Q: A phenylalanine on a loop stands out in this otherwise largely helical site on an archaeal VapC family toxin, from a type II toxin-antitoxin system.

The target is: MTSKFVLDSYAWIEYFKGSESGSIIKKLLAEGSSCFTPSIVIAEIMDKYSKENHKFAEKDVDFICSNSTIIPLDVDYARAAGKLKQAVRKKYKNNFGLADAIILAAARKLKAEVVTGDYHFRALTAVYYIGPAVNAINTRSAPQ

The starting minibinder is: HRSPEELAAFREAYDVRHDLNSLIGELEAASGPLTAEDAVALAQSNFSPSDARIALRFLRTYMEMYGLGDPELIDEALR

Computed backbone of the complex, before any changes:
Amino acid sequence: MTSKFVLDSYAWIEYFKGSESGSIIKKLLAEGSSCFTPSIVIAEIMDKYSKENHKFAEKDVDFICSNSTIIPLDVDYARAAGKLKQAVRKKYKNNFGLADAIILAAARKLKAEVVTGDYHFRALTAVYYIGPAVNAINTRSAPQ
Amino acid sequence: HRSPEELAAFREAYDVRHDLNSLIGELEAASGPLTAEDAVALAQSNFSPSDARIALRFLRTYMEMYGLGDPELIDEALR
């Protein structure tokens, strides 16, 4: 059975820049995992690359579209994302963003894990957290 | 849109770029900003001949983006 993953802009950028966290994405792609990309992630990447005048912007987006399934934001999904944002903020007393909620809603609909290093996702279930390990050290009580 | 063979080649080019960027990160942490000599050496020492050409093409653009000097040695290696 192939695991399902929703990749956010953090995950894709780590892959493109060759970081240690990016090797996780390389492995997921090599294993033939089902990778999904919410369309808001494309907007986020193009925003970043346009600000930087990044020479690889069009090729990198082409790669994402060729190597993952793009999830468009339809009305029912948008409605669910808006509710989810408020529920997460209330439960965790944080400033969880609307784009974060769109990404999380897609993962929940697909029964997938979100691959991200954005700390707003760190405490949530169904997250494959690839961010700094320091904030994750207290997820287990037993010595490693 | 892309054939399976074209997609595999596209994937390979991006995997080369990923590995190349990891190597650049290690080198720059140890030795400072990437030079054209270092770029050619990284590509030729760490990849097959065909992957080294892919790596050199990314390095040429990388060095231009970051103002890391004249890519003459890279252009020579690509010939």

How do they meet?

A: Binder helix 1 lies across the target helices bearing Y15, K26 and F63, while helix 3 covers that loop phenylalanine, target F56. All structures and outcomes here are computed predictions, not measurements.

Q: The first candidate is I74->V, in binder helix 4, where isoleucine makes no lasting target contact. Does it retain, exceed or fall short of the starting design's binding?

A: It exceeds it in the prediction and is carried forward. Valine makes no lasting contact either, but binder Y62 now meets target F56, so the effect may be indirect.

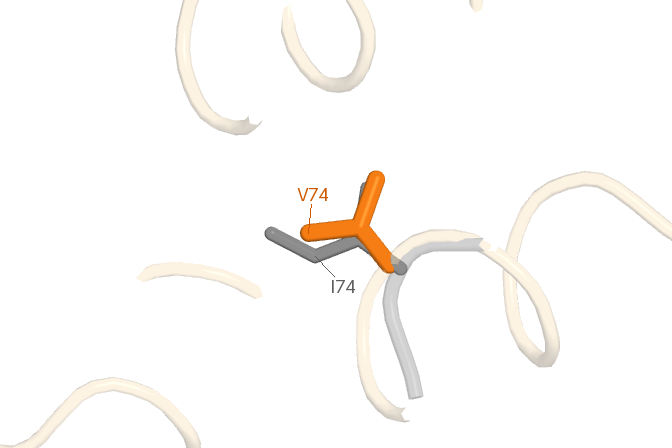
I74->V, with the old side chain gray and the new orange; target residues, blue elsewhere, are too distant to appear. The close-ups each come from a single predicted structure, whose polar contacts are dashed; the text follows the consensus of the predictions, so the two can differ.

Q: Binder F10, in helix 1, rests against target K59, D62, F63 and S66. How would F10->V change the interaction, relative to the best design so far?

A: It is predicted to weaken it greatly. No reliable pose emerges, probably because valine is too short to span that surface.

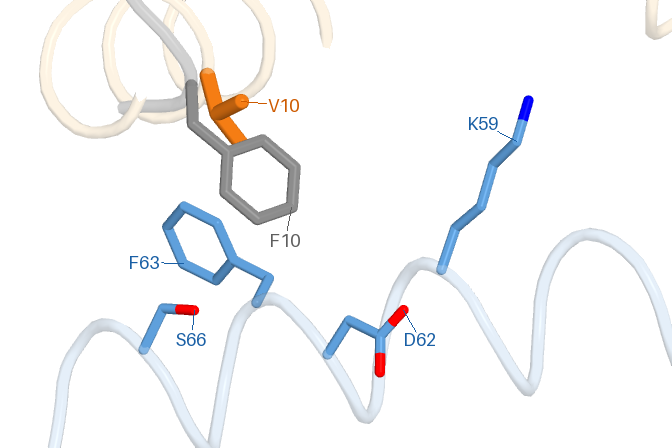
F10->V beside target K59, D62, F63 and S66.

Q: Binder Y62, in helix 3, touches target F56. Does Y62->R raise binding?

A: It doesn't; predicted binding drops sharply, and the binder's placement becomes uncertain. A charge may be poorly tolerated beside that nonpolar ring.

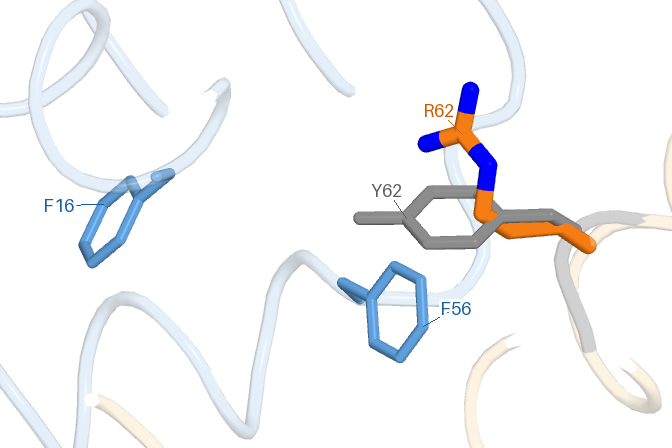
Y62->R, laid onto the earlier pose, near target F16 and F56.

Q: Binder H18, in helix 1, lies against target Y15, G18, G22 and S23, hydrogen-bonding to the S23 backbone. Is H18->M an upgrade?

A: No, a predicted downgrade. Methionine reaches target Y15, G18 and K26 but leaves G22 and S23, and binder Y14 loses its packing against target D60. A flat ring may cover this glycine-lined patch better.

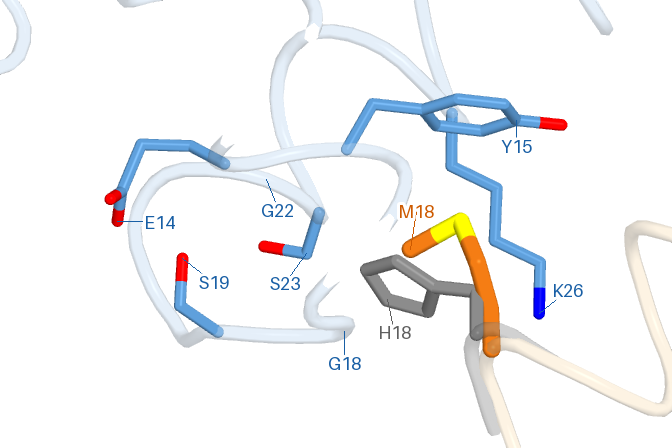
H18->M among target Y15, G18, G22, S23 and K26.

Q: Binder Y14, in helix 1, nestles among target Y15, F16, K59, D60 and F63, hydrogen-bonding to the D60 side chain and the K59 and D60 backbones. What does Y14->I do to affinity?

A: Predicted affinity falls steeply, with no dependable arrangement of the complex. Isoleucine lacks both ring and hydroxyl, so it probably sacrifices packing and hydrogen bonds together.

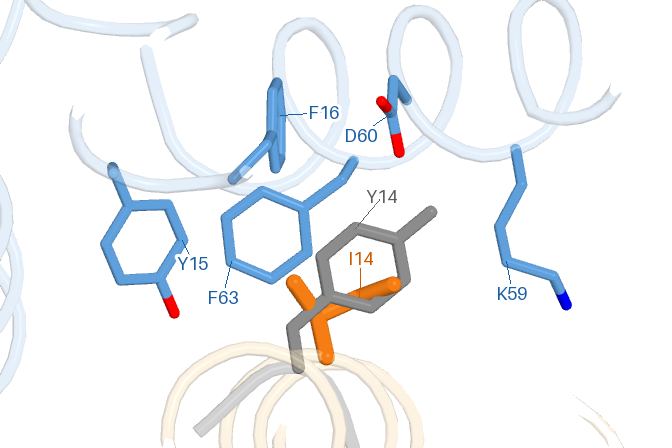
Y14->I with target Y15, F16, K59, D60 and F63.

Q: With F10->L, replacing the ring that meets target K59, D62, F63 and S66, does the binder become less sticky?

A: Yes, less sticky, as modelled. Leucine keeps only target F63, and binder Y14 stops packing against target K59. Binder H18 shifts its hydrogen bond from the backbone of target S23 to that of Y15. Hydrophobicity alone seems insufficient at position 10.

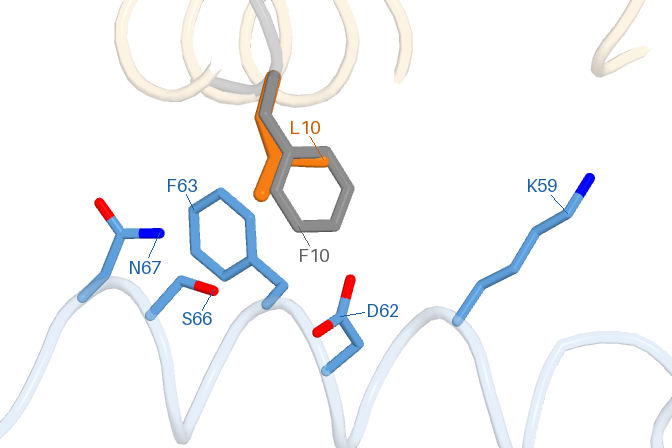
F10->L near target K59, D62, F63 and S66.

Q: Binder R11, in helix 1, touches target L29 and hydrogen-bonds to its backbone and to N67. Does R11->E retain, exceed or fall short of the best design so far?

A: It falls far short in predicted binding, and no convincing pose remains. Glutamate cannot donate hydrogen bonds as arginine does, which may explain the loss.

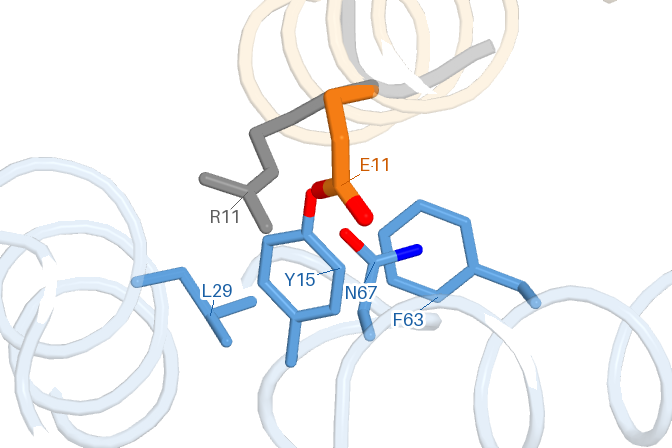
R11->E, laid onto the earlier pose, with target L29, F63 and N67.

Q: How would H18->F change the interaction, given histidine's contacts with target Y15, G18, G22 and S23?

A: It is predicted to strengthen it, and joins I74->V in the best design so far. Phenylalanine keeps those neighbours and adds target K26. The S23 hydrogen bond goes, as do binder Y14's contact with target Y15 and binder D15's with target Y15 and K26. Glycines leave backbone exposed, and a broader, nonpolar ring lying on it plausibly outweighs those losses.

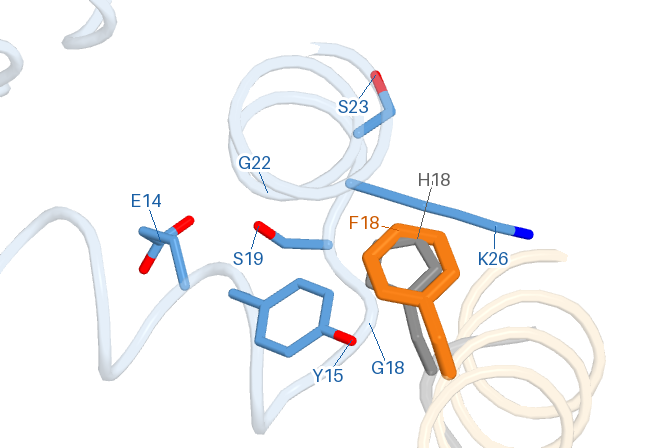
H18->F among target Y15, G18, G22, S23 and K26.

Q: Binder R17, in helix 1, lies against target F16 and F56 and forms a salt bridge with D60. Does R17->E raise binding?

A: It doesn't; it lowers predicted binding drastically, leaving the pose unresolved. Glutamate would likely turn attraction to target D60 into repulsion.

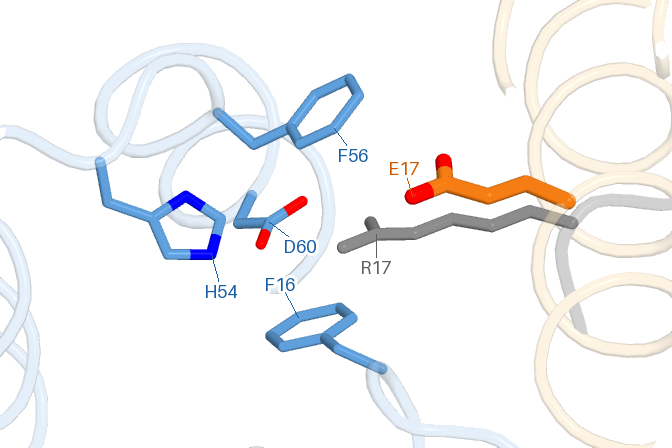
R17->E, laid onto the earlier pose, near target F16, F56 and D60.

Q: Binder M65, in helix 3, covers the target loop at H54, K55 and F56. Is M65->R an upgrade?

A: No, a computed downgrade. Arginine keeps target H54 and K55 and hydrogen-bonds to the E52 backbone, but loses F56. The polar gain apparently doesn't repay the nonpolar loss.

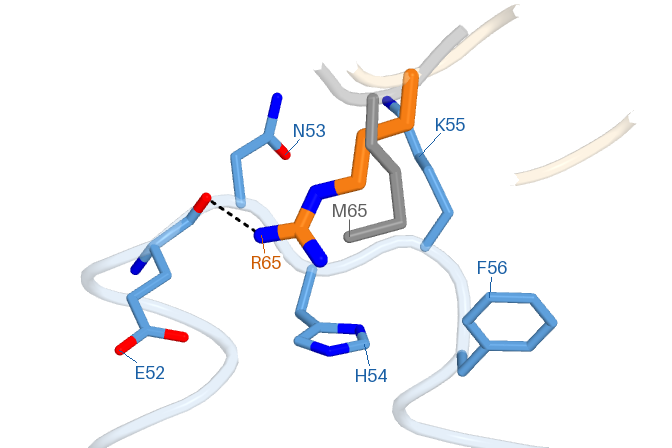
M65->R along target E52 through F56.

Q: What happens to affinity with M65->F, replacing the same methionine at target H54, K55 and F56?

A: Predicted affinity falls. The ring meets target N53, H54 and K55 but misses F56, and binder R17 leaves target F16. A rigid side chain may be unable to follow the loop as methionine does.

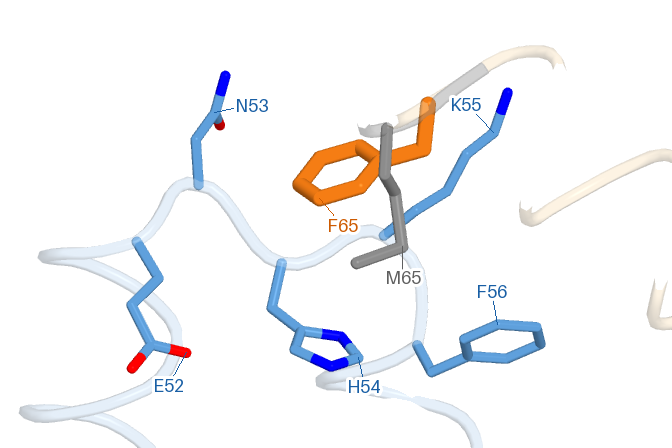
M65->F beside target N53, H54, K55 and F56.

Q: With M65->E, at that same stretch of target H54 to F56, does the binder become less sticky?

A: Yes, it is expected to be less sticky. Glutamate only grazes target K55, and binder R17 again leaves target F16. Lost nonpolar packing is the likely cost.

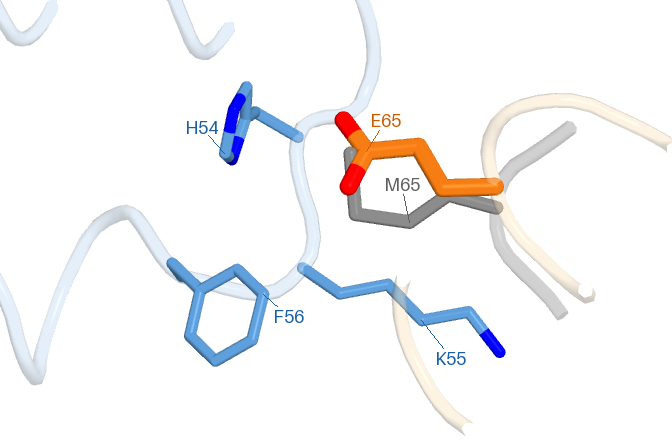
M65->E near target H54, K55 and F56.

Q: Binder R11 now touches and hydrogen-bonds to target N67. Does R11->I retain, exceed or fall short of the best design so far?

A: Its predicted binding falls far short. Isoleucine merely brushes target F63 and N67, and binder F10 loses target S66. The position seems to need reach and a hydrogen-bonding group.

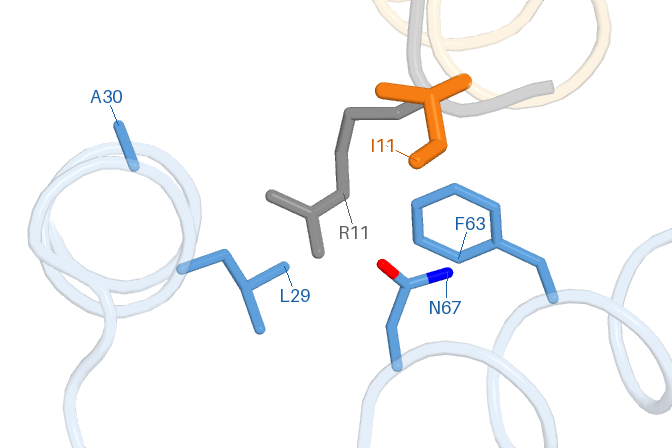
R11->I with target L29, A30, F63 and N67.

Q: How would F10->H change the interaction where phenylalanine spans target K59, D62, F63 and S66?

A: It would weaken it, by the prediction. Histidine holds only target D62 and F63, and binder Y14 loses its packing against target K59. A smaller, more polar ring probably covers this surface less well.

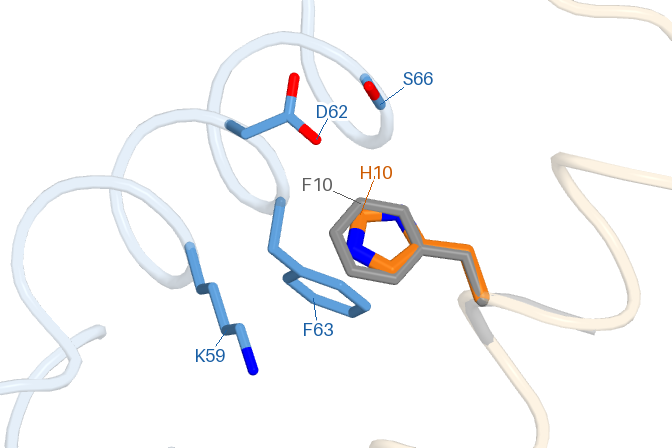
F10->H beside target K59, D62, F63 and S66.

Q: Does R11->H, replacing the arginine bonded to target N67, raise binding?

A: It doesn't; it lowers predicted binding. Histidine still touches and hydrogen-bonds to target N67, but binder F10 and Y14 no longer pack against target K59. Keeping that bond may limit the damage, while arginine's length or charge seems to add something more.

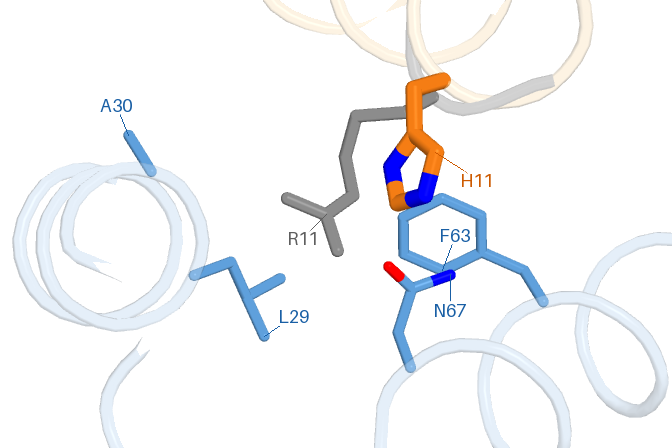
R11->H near target L29, A30, F63 and N67.

Q: Binder Y62 leans on target F56. Is Y62->M an upgrade?

A: No, more of a predicted sidegrade, so tyrosine stays. Methionine also meets target F56, though binder R17 loses target F16. An uncharged side chain with enough nonpolar surface may suffice here.

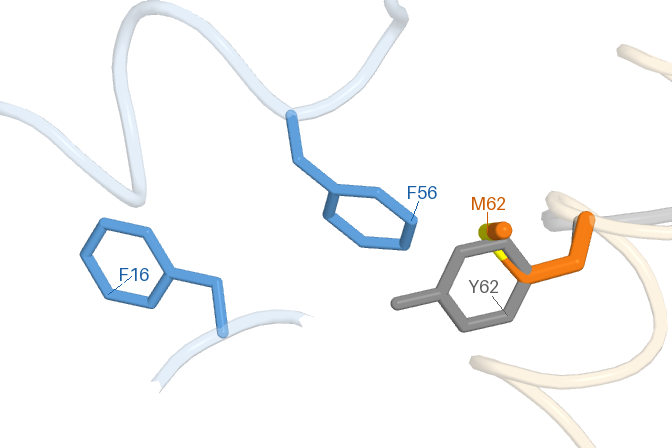
Y62->M with target F16 and F56.

Q: Binder F58, in helix 3, also touches target F56. How does affinity respond to F58->M?

A: Predicted affinity holds about steady, and phenylalanine stays. Methionine preserves the contact, although binder F10 loses target K59. An aromatic ring appears optional at position 58.

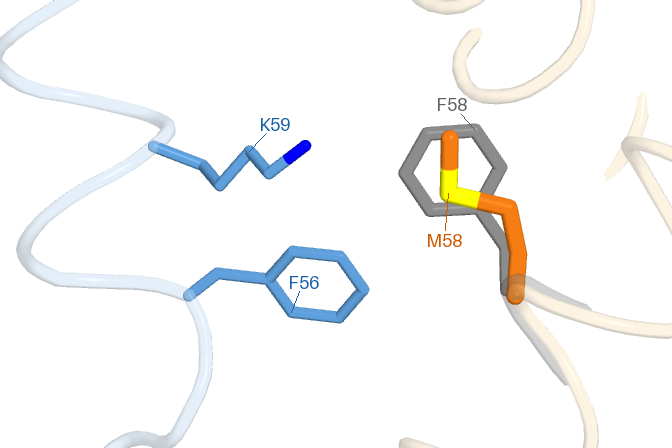
F58->M beside target F56 and K59.

Q: Binder Y14 now packs against target F16, K59 and F63, with its hydrogen bonds to K59 and D60 intact. With Y14->S, does the binder become less sticky?

A: Yes, far less sticky in the prediction. Serine hydrogen-bonds to target Y15 and touches F63, while binder F58 picks up target K59. Tyrosine's hydrogen bonds vanish, suggesting that the hydroxyl needs the ring to carry it into place.

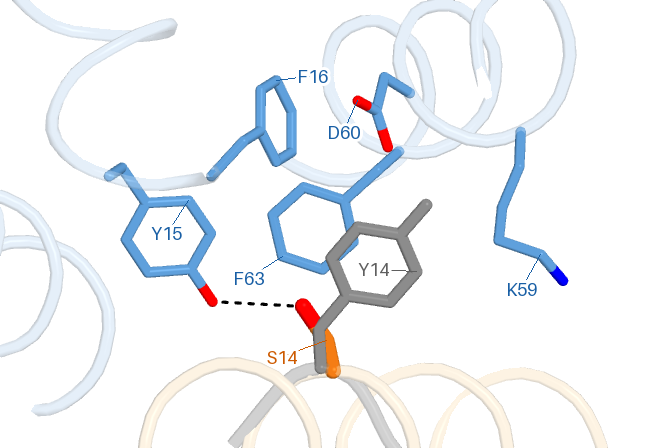
Y14->S among target Y15, F16, K59, D60 and F63.

Q: Which candidate is best overall?

A: The one with the substitutions H18->F/I74->V. It is predicted to bind far better than the start, with a confidently modelled interface.

Its sequence is: HRSPEELAAFREAYDVRFDLNSLIGELEAASGPLTAEDAVALAQSNFSPSDARIALRFLRTYMEMYGLGDPELVDEALR

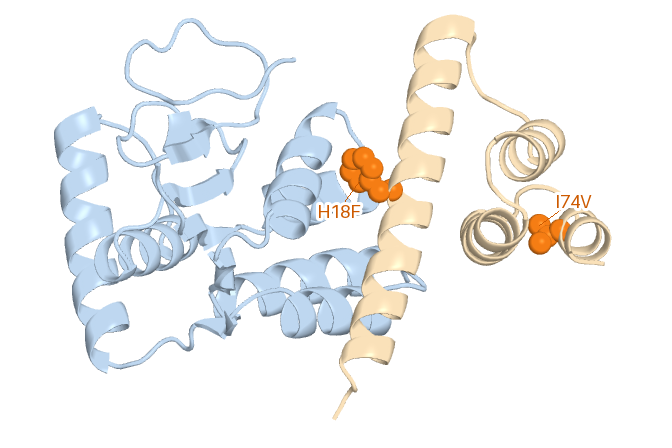
The final complex, with the target pale blue, the binder pale orange and H18->F/I74->V as orange spheres.

Q: What does this target want from a binder?

A: On binder helix 1, the predictions favor phenylalanine at 10 against target F63, tyrosine at 14 bonding to target K59 and D60, and phenylalanine at 18 over the target's glycines. They favor arginines at 11 and 17, reaching target N67 and D60 respectively.

On helix 3, they favor nonpolar contact around target F56: flexible methionine at 65, and either the original ring or methionine at 58 and 62. Valine at 74 is favored too, for reasons its own contacts don't explain. They argue against smaller side chains at 10, 11 or 14, methionine at 18, glutamate in place of either arginine, and a charge at 62 or 65.